The surface this nanobody covers is mostly one helix and its adjoining loop, where nonpolar side chains lie among charged and polar ones. It belongs to an archaeal small ribosomal subunit protein, uS4.

Target sequence: MGDPKKKHKSFNTPKRPYNTEALMEELRIIGAYGLRNKRELWKAHTELSTLRGRARDLLSLDAAEREVREKALIEKLALRGLVMENGRLEDVLTLSVEDLLERRLQTYIFRRGMASSLFQARQLIAHGHITIDDVKVTSPSYQIKITDEEKLDYAKSSPYNSPGHPLRRELEVEEAVEEAPAREARRLE

Starting nanobody: EVQLVESGGGLVQPGGSLRLSCAASGGTFGNDVMGWFRQAPGKEREFVAAIVPGNGITAYADSVKGRFTISADNSKNTAYLQMNSLKPEDTAVYYCAKIDYRGNTDWGQGTLVTVSS

Modelled complex:
Amino acid sequence: MGDPKKKHKSFNTPKRPYNTEALMEELRIIGAYGLRNKRELWKAHTELSTLRGRARDLLSLDAAEREVREKALIEKLALRGLVMENGRLEDVLTLSVEDLLERRLQTYIFRRGMASSLFQARQLIAHGHITIDDVKVTSPSYQIKITDEEKLDYAKSSPYNSPGHPLRRELEVEEAVEEAPAREARRLE
Amino acid sequence: EVQLVESGGGLVQPGGSLRLSCAASGGTFGNDVMGWFRQAPGKEREFVAAIVPGNGITAYADSVKGRFTISADNSKNTAYLQMNSLKPEDTAVYYCAKIDYRGNTDWGQGTLVTVSS
């Protein structure tokens, strides 16, 4: 009788590292975009999957029908800043979850310099310190549109609307590259 | 420039505990991933644990789940690896890693952990 294969399972360990690359990539994205939990990342992945599925469905249509529906989809996505106005369905298939996360209000205000970190950006939004067209937006996951960008500001009632607020001084020092706030000292006491 | 300083390695008997520390300077701490990897003699470097300090989200290798705990103290820019119920197969050089938003990794110099009776 042959040797039993009792150790086959442990000595035939998985041929690839067990999800190590996926775990690290998930954490990298969560950290890079200041996400609160894995569910926020899953929502972005789900939206991406839906968009890619729509693009694939449209690519399977005849050219006349595809052209009309493609234009409509591209216009919607271009308003969200995800593709160019003259984009194609193929561009939708190349989108990444990071492209979607870049359009979160949390990410946008951090990139624009209105917050010193992605976690602070989330706090500012949640606590009602950010407005679009003078209307408070309290969802960090709000998908900013191209037309919102010029209307983005601190709420009038927020302490952060004051030039002397500690957060704004921190941001100014980082932007100046130097530790001395020479411009601020010239205007303030 | 990111610098990582590990400490806490040493010799311990099976079943014992050690706590590793990794103090980071330079770069951002809360948004990057802080991780621990280990390399046993003659083996490839393998993942142990990671944390995003800003929100406390963690991941662990299956071989250490339930025995090791990663944590961070944002006021000290330091990540910790609490290692309990240590086994001889945990013997390795443990490296701290800091992984930025692009995936670039900075490594510490390593601290040796020996689990031997």

Numbering runs sequentially along each chain and follows no antibody scheme. Every structure and every change in binding here is a computed prediction, unconfirmed by measurement. Each variant is built on, and compared with, the best design so far, which we call the working design.

## Variant 1: Asn31Ile and Thr58Ser

We begin with the binder's Asn31, in CDR1, which grazes target Gly31, Ala32, Leu118 and Phe119, and Thr58, in CDR2, which grazes target Lys38. With isoleucine and serine in their places, the variant is a poorer predicted binder.

The nanobody shifts, leaving Ile31 brushing target Gly31 and Ala32, and Ser58 brushing Leu27. Such faint contacts do not explain the loss.

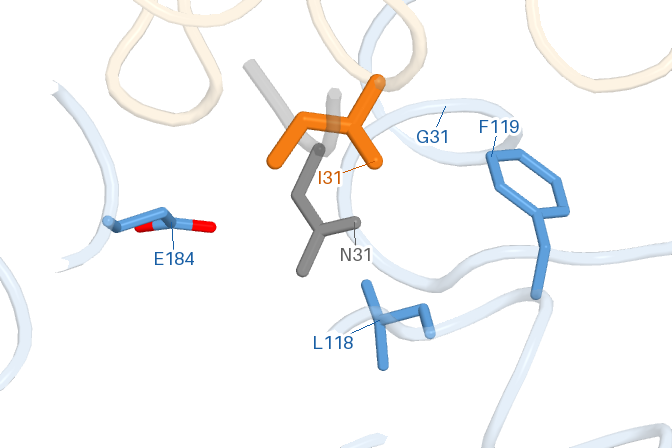
Asn31Ile near target Gly31, Leu118 and Phe119, with the old side chain gray, the new one orange and target residues blue. These views use one predicted model apiece and draw its polar contacts as dashes; some don't hold up in repeat predictions, and the text doesn't count them.

## Variant 2: Gly30Val and Asn104Tyr

Gly30 in CDR1 lightly touches target Phe119, while Asn104 in CDR3 has no steady partner on the target. The calculation favors this pair of substitutions, and both enter the working design.

Neither new side chain makes a lasting target contact, and as the pose moves, binder Val52 loses its packing against target Gly31. The contacts offer no explanation, though a change in loop shape is possible.

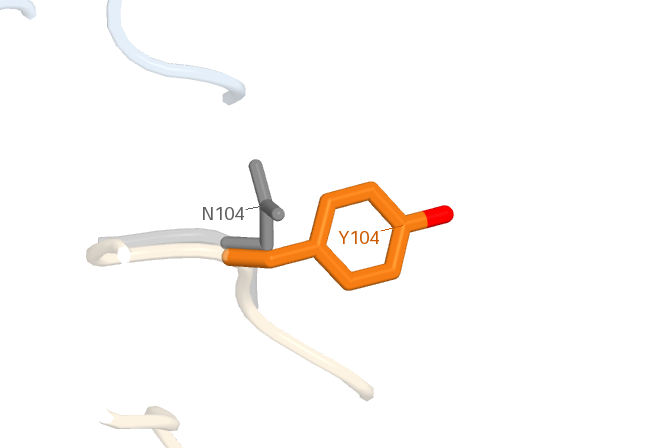
Asn104Tyr, with the old binder laid onto the new pose and no target residue near enough to draw.

## Variant 3: Val52Trp and Tyr101Met

Val52 in CDR2 rests on target Leu27. Tyr101 in CDR3 makes a backbone hydrogen bond to target Arg28 and lies against Ala32. Replacing both gives a variant that scores far below the working design.

No reliable bound arrangement emerges. Tryptophan may be too large for the valine's space, or methionine may be a poor stand-in for an aromatic ring.

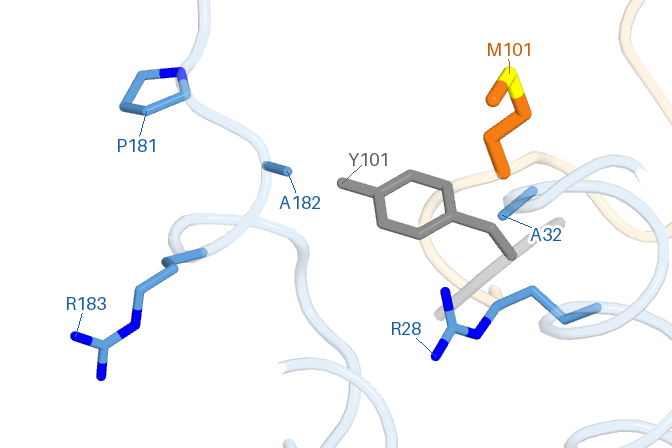
Tyr101Met beside target Arg28, Ala32 and Pro181 to Arg183.

## Variant 4: Ala50Phe and Tyr101Leu

Here phenylalanine replaces CDR2's Ala50, which sits against target Met24, and leucine replaces Tyr101, the partner of target Arg28 and Ala32. The result is strongly disfavored by the calculation.

The nanobody cannot be placed with confidence. A ring where only a methyl group stood could push the helix away, although losing the tyrosine may matter as much.

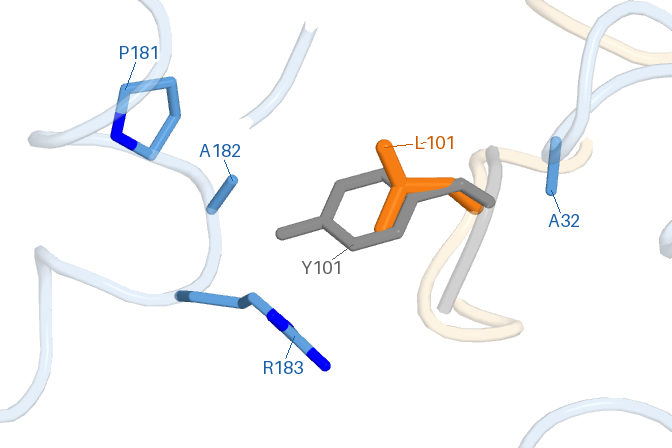
Tyr101Leu, overlaid on the earlier design's pose, near target Ala32 and Pro181 to Arg183.

## Variant 5: Val33Leu and Gly103Val

Val33 in CDR1 presses on target Leu27, and Gly103 in CDR3 just reaches target Arg28. Enlarging both produces a much poorer predicted binder.

Its pose is too uncertain for us to read contacts. Leucine may overfill a snug site on the helix, or valine's branching may restrict a backbone that glycine leaves free.

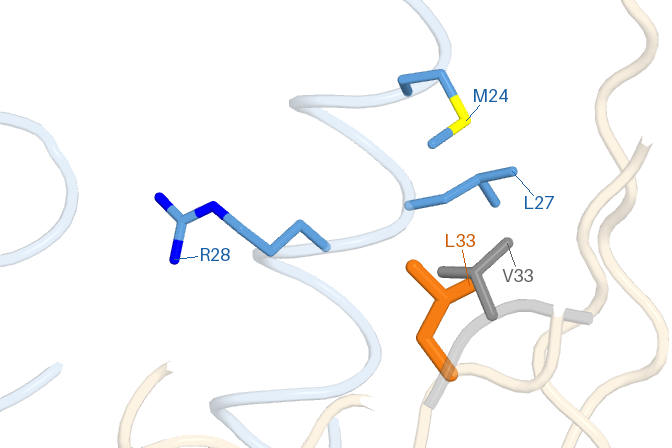
Val33Leu with target Met24, Leu27 and Arg28.

## Variant 6: Ile57Arg and Ile99Phe

Now consider two binder isoleucines. Ile57 in CDR2 lies against target Ile30, Asn37 and Lys38, and Ile99 in CDR3 against target Met24. This variant scores far below the working design.

There is no dependable pose. Arginine would bring positive charge toward target Lys38, and a rigid phenyl ring may fit badly against Met24, so either could be responsible.

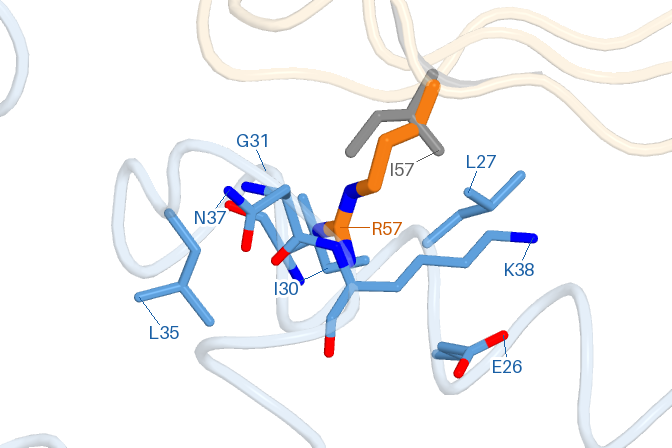
Ile57Arg, superimposed on the earlier design's pose, among target residues including Ile30, Asn37 and Lys38.

## Variant 7: Ala50Leu and Ile57Arg

Arginine again replaces the Ile57 that meets target Ile30, Asn37 and Lys38, while Ala50, next to target Met24, becomes leucine. The calculation heavily disfavors the combination.

Once more, no placement is convincing. Charge repulsion remains plausible, but each variant containing Arg57 also adds bulk near target Met24, so we cannot separate the causes.

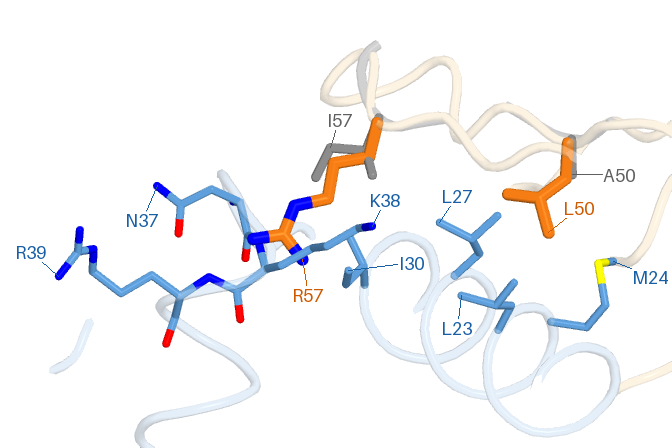
Ile57Arg and Ala50Leu, laid onto the earlier design's pose, with target Met24, Leu27, Ile30, Asn37 and Lys38.

## Variant 8: Asn31Gln and Thr105Asn

In the working design, Asn31 skims target Gly31 and Ala32, and CDR3's Thr105 has no stable target contact. The variant scores about level with it, so neither substitution is kept.

In a shifted pose, the longer Gln31 forms a hydrogen bond to the backbone of target Leu118 and nestles against Leu118 and Phe119. The cost of ordering and desolvating a flexible polar side chain may cancel what those contacts offer.

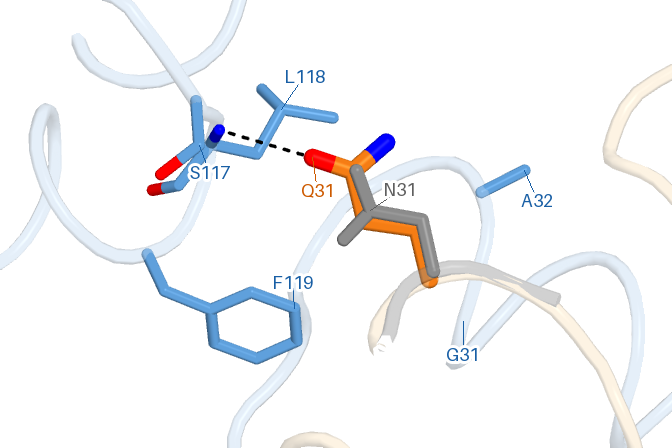
Asn31Gln with target Gly31, Ala32, Leu118 and Phe119.

## Variant 9: Asn31Thr and Thr105Ile

At the same positions, threonine replaces Asn31, with its light touch on target Gly31 and Ala32, and isoleucine replaces the unengaged Thr105. This time we get a poorer predicted binder.

The pose moves, Thr31 only grazes target Gly31, Ala32 and Phe119, and Ile105 finds no steady partner. Nothing in these contacts clearly accounts for the drop.

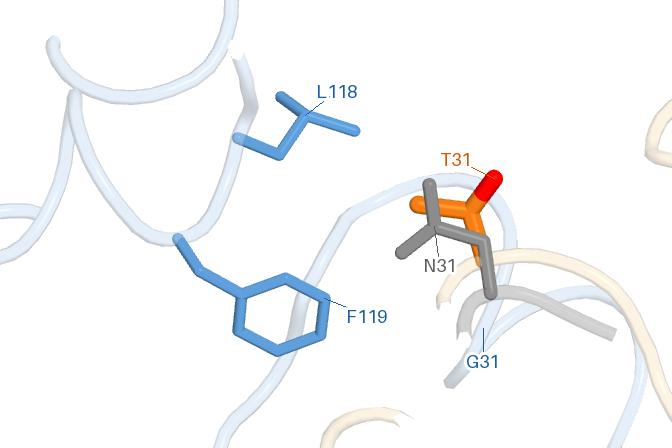
Asn31Thr near target Gly31, Leu118 and Phe119.

## Variant 10: Val52His and Ala59Ile

Both substitutions fall in CDR2, where Val52 meets target Leu27 and Ala59 meets target Leu23. Together they are strongly disfavored by the calculation.

The model yields no trustworthy complex. Histidine would put a polar ring against a leucine and isoleucine needs more room than alanine, so either might spoil close nonpolar packing.

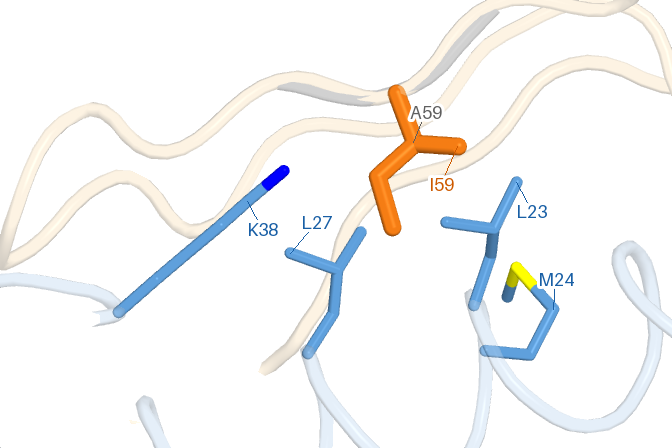
Ala59Ile, overlaid on the earlier design's pose, with target Leu23, Met24, Leu27 and Lys38.

## Variant 11: Asn55Thr and Gly103Asn

Asn55 in CDR2 forms a hydrogen bond to the backbone of Leu35 in the target's loop, while Gly103 brushes target Arg28. Changing both leaves the variant scoring far below the working design.

The nanobody repositions. Asn103 settles against Arg28, but Thr55 only skims target Leu35 and Arg36, and the hydrogen bond is gone. Threonine's shorter reach is a plausible cause, though this pair does not isolate it.

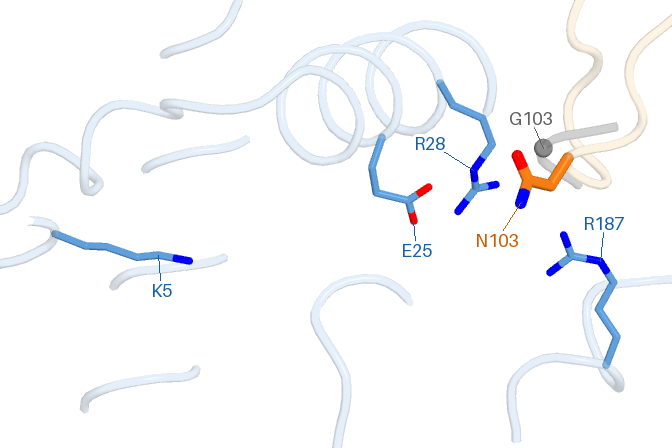
Gly103Asn with target Lys5, Glu25, Arg28 and Arg187.

## Variant 12: Gly103Trp and Thr105Leu

Within CDR3, tryptophan replaces Gly103, at the edge of target Arg28, and leucine replaces Thr105, which lacks a regular contact. The outcome is a much poorer predicted binder.

Its position on the target is unresolved. The loop may be unable to accommodate a broad, rigid ring, but the leucine could also contribute.

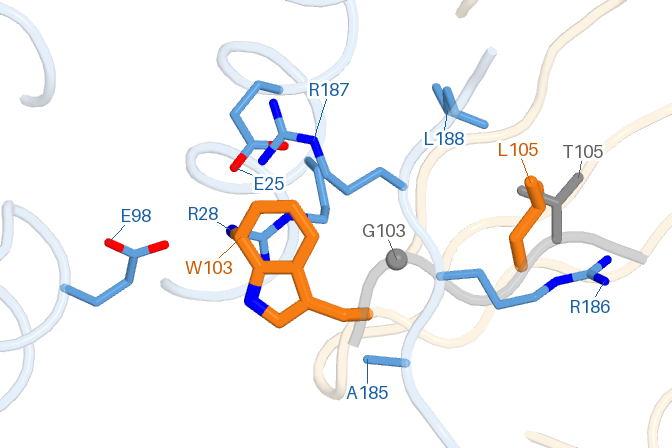
Gly103Trp and Thr105Leu with target Glu25, Arg28, Glu98 and Ala185 to Leu188.

## Variant 13: Tyr101Phe and Gly103Arg

Tyr101, with its backbone bond to target Arg28 and its contact with Ala32, loses its hydroxyl. Gly103, marginally touching Arg28, becomes arginine. The calculation has no clear preference, and the working design stands.

In the altered pose, Phe101 keeps the backbone bond but loses the Ala32 contact. Arg103 forms salt bridges with target Glu25 and Glu98, yet also lies against the like-charged Arg28. Gains and losses may balance, and position 103 can evidently hold a long side chain in this setting.

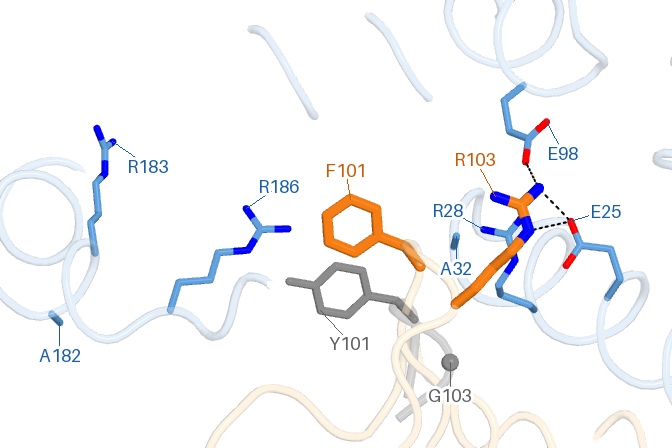
Tyr101Phe and Gly103Arg with target residues including Glu25, Arg28, Ala32 and Glu98.

## Variant 14: Asn31Thr and Ile99Leu

Threonine again replaces Asn31, which grazes target Gly31 and Ala32, and Ile99, resting on target Met24, becomes its isomer leucine. This variant is a better predicted binder and becomes the working design.

Leu99 lies against both Met24 and Arg28, while Thr31 only brushes target Arg28, Gly31 and Ala32. As the pose adjusts, binder Val33 gains packing with Met24, and framework Phe37 with target Thr20. Leucine's different branching may seat the helix better. That fits Thr31's presence in the disfavored variant 9, although neither substitution is tested alone.

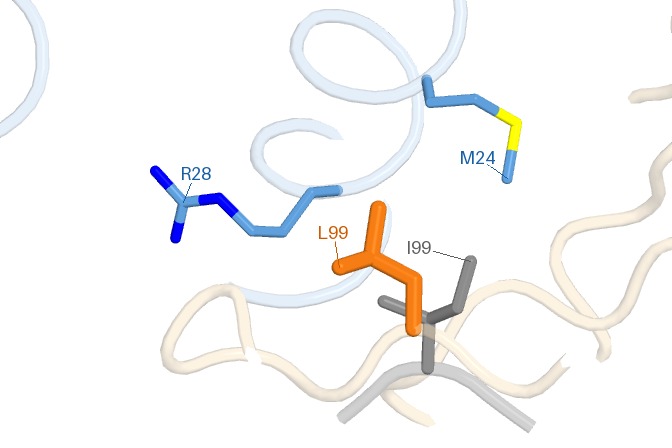
Ile99Leu with target Met24 and Arg28.

## Variant 15: Asn55Glu and Ala59Phe

Back in CDR2, Asn55 bonds to the backbone of target Leu35, and Ala59 sits against target Leu23. With glutamate and phenylalanine there, the variant scores far below the new working design.

No credible pose is found. Charged glutamate cannot donate a side-chain hydrogen bond as asparagine can, and phenylalanine may crowd Leu23.

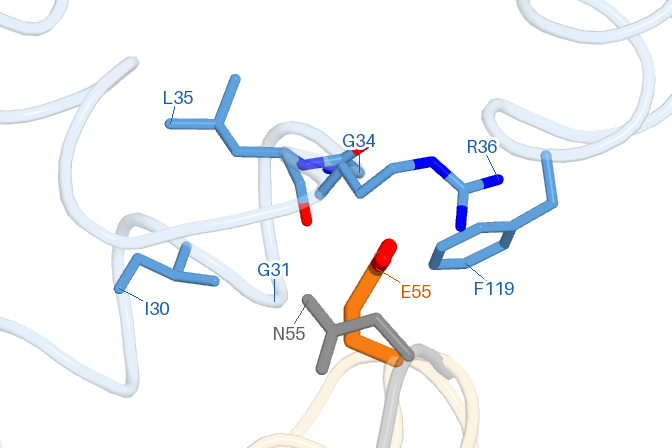
Asn55Glu, superimposed on the earlier design's pose, near target Gly34, Leu35 and Arg36.

## Variant 16: Thr31Ser and Ala50Gly

Each substitution removes a methyl group. Binder Thr31 lightly touches target Arg28, Gly31 and Ala32, and Ala50 now only skims target Met24 and Leu27. The calculation strongly disfavors the pair.

Ser31 still grazes target Gly31 and Ala32, and Gly50 only Leu27. The shifted pose even adds packing, of binder Val52, Ile57 and Ala59 on target Gly31, Lys38 and Leu27 respectively. The contacts hardly explain so large a loss, though glycine might loosen the backbone supporting CDR2.

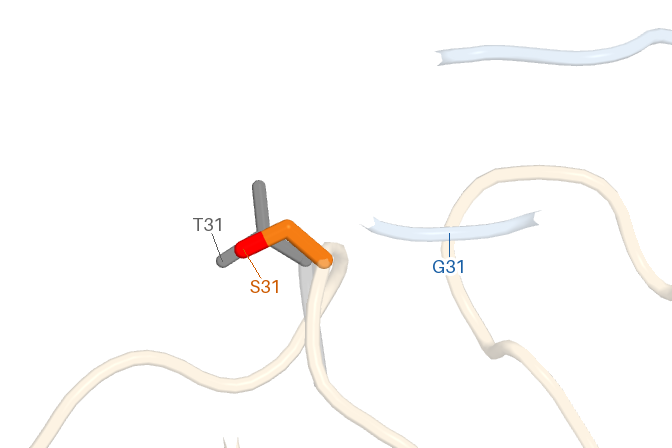
Thr31Ser near target Gly31, with the old binder laid onto the new pose.

## What the predictions favor

The best design overall is variant 14, carrying Gly30Val, Asn31Thr, Ile99Leu and Asn104Tyr. It is a far better predicted binder than the starting nanobody, and its interface is modelled with moderate confidence.

Final sequence: EVQLVESGGGLVQPGGSLRLSCAASGGTFVTDVMGWFRQAPGKEREFVAAIVPGNGITAYADSVKGRFTISADNSKNTAYLQMNSLKPEDTAVYYCAKLDYRGYTDWGQGTLVTVSS

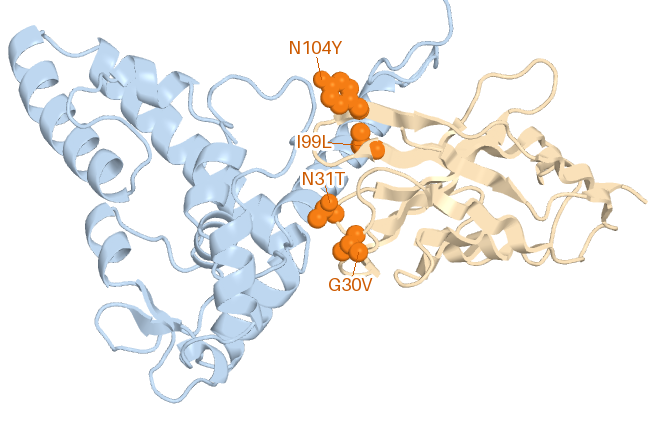
The whole final complex, with the target pale blue, the binder pale orange and side chains that differ from the start as orange spheres.

The predictions favor a closely fitted nonpolar face along the target helix. Binder Val33 and Leu99 cover target Met24 and Arg28, Val33 and Val52 meet Leu27, and Ala59 meets Leu23. Framework Phe37 and Phe47 lay aromatic rings against target Thr20, with Phe47 also reaching Leu23. Further along, binder Ile57 lies on target Ile30 and Asn37, and Val30 now rests on target Phe119.

Hydrogen bonds complete the interface, from binder Asn55 to the backbone of target Leu35 and from the backbone of binder Tyr101 to target Arg28.

Because substitutions come in pairs, advice on single positions remains an inference. For the binder, the calculations favor keeping asparagine at 55, an aromatic ring at 101, alanine at 50 and 59, valine at 33 and 52, and medium aliphatic side chains at 57 and 99. They disfavor variants that add bulk against the helix, put arginine near target Lys38 or trim position 50 to glycine. On this surface, a close fit appears to matter more than extra contacts.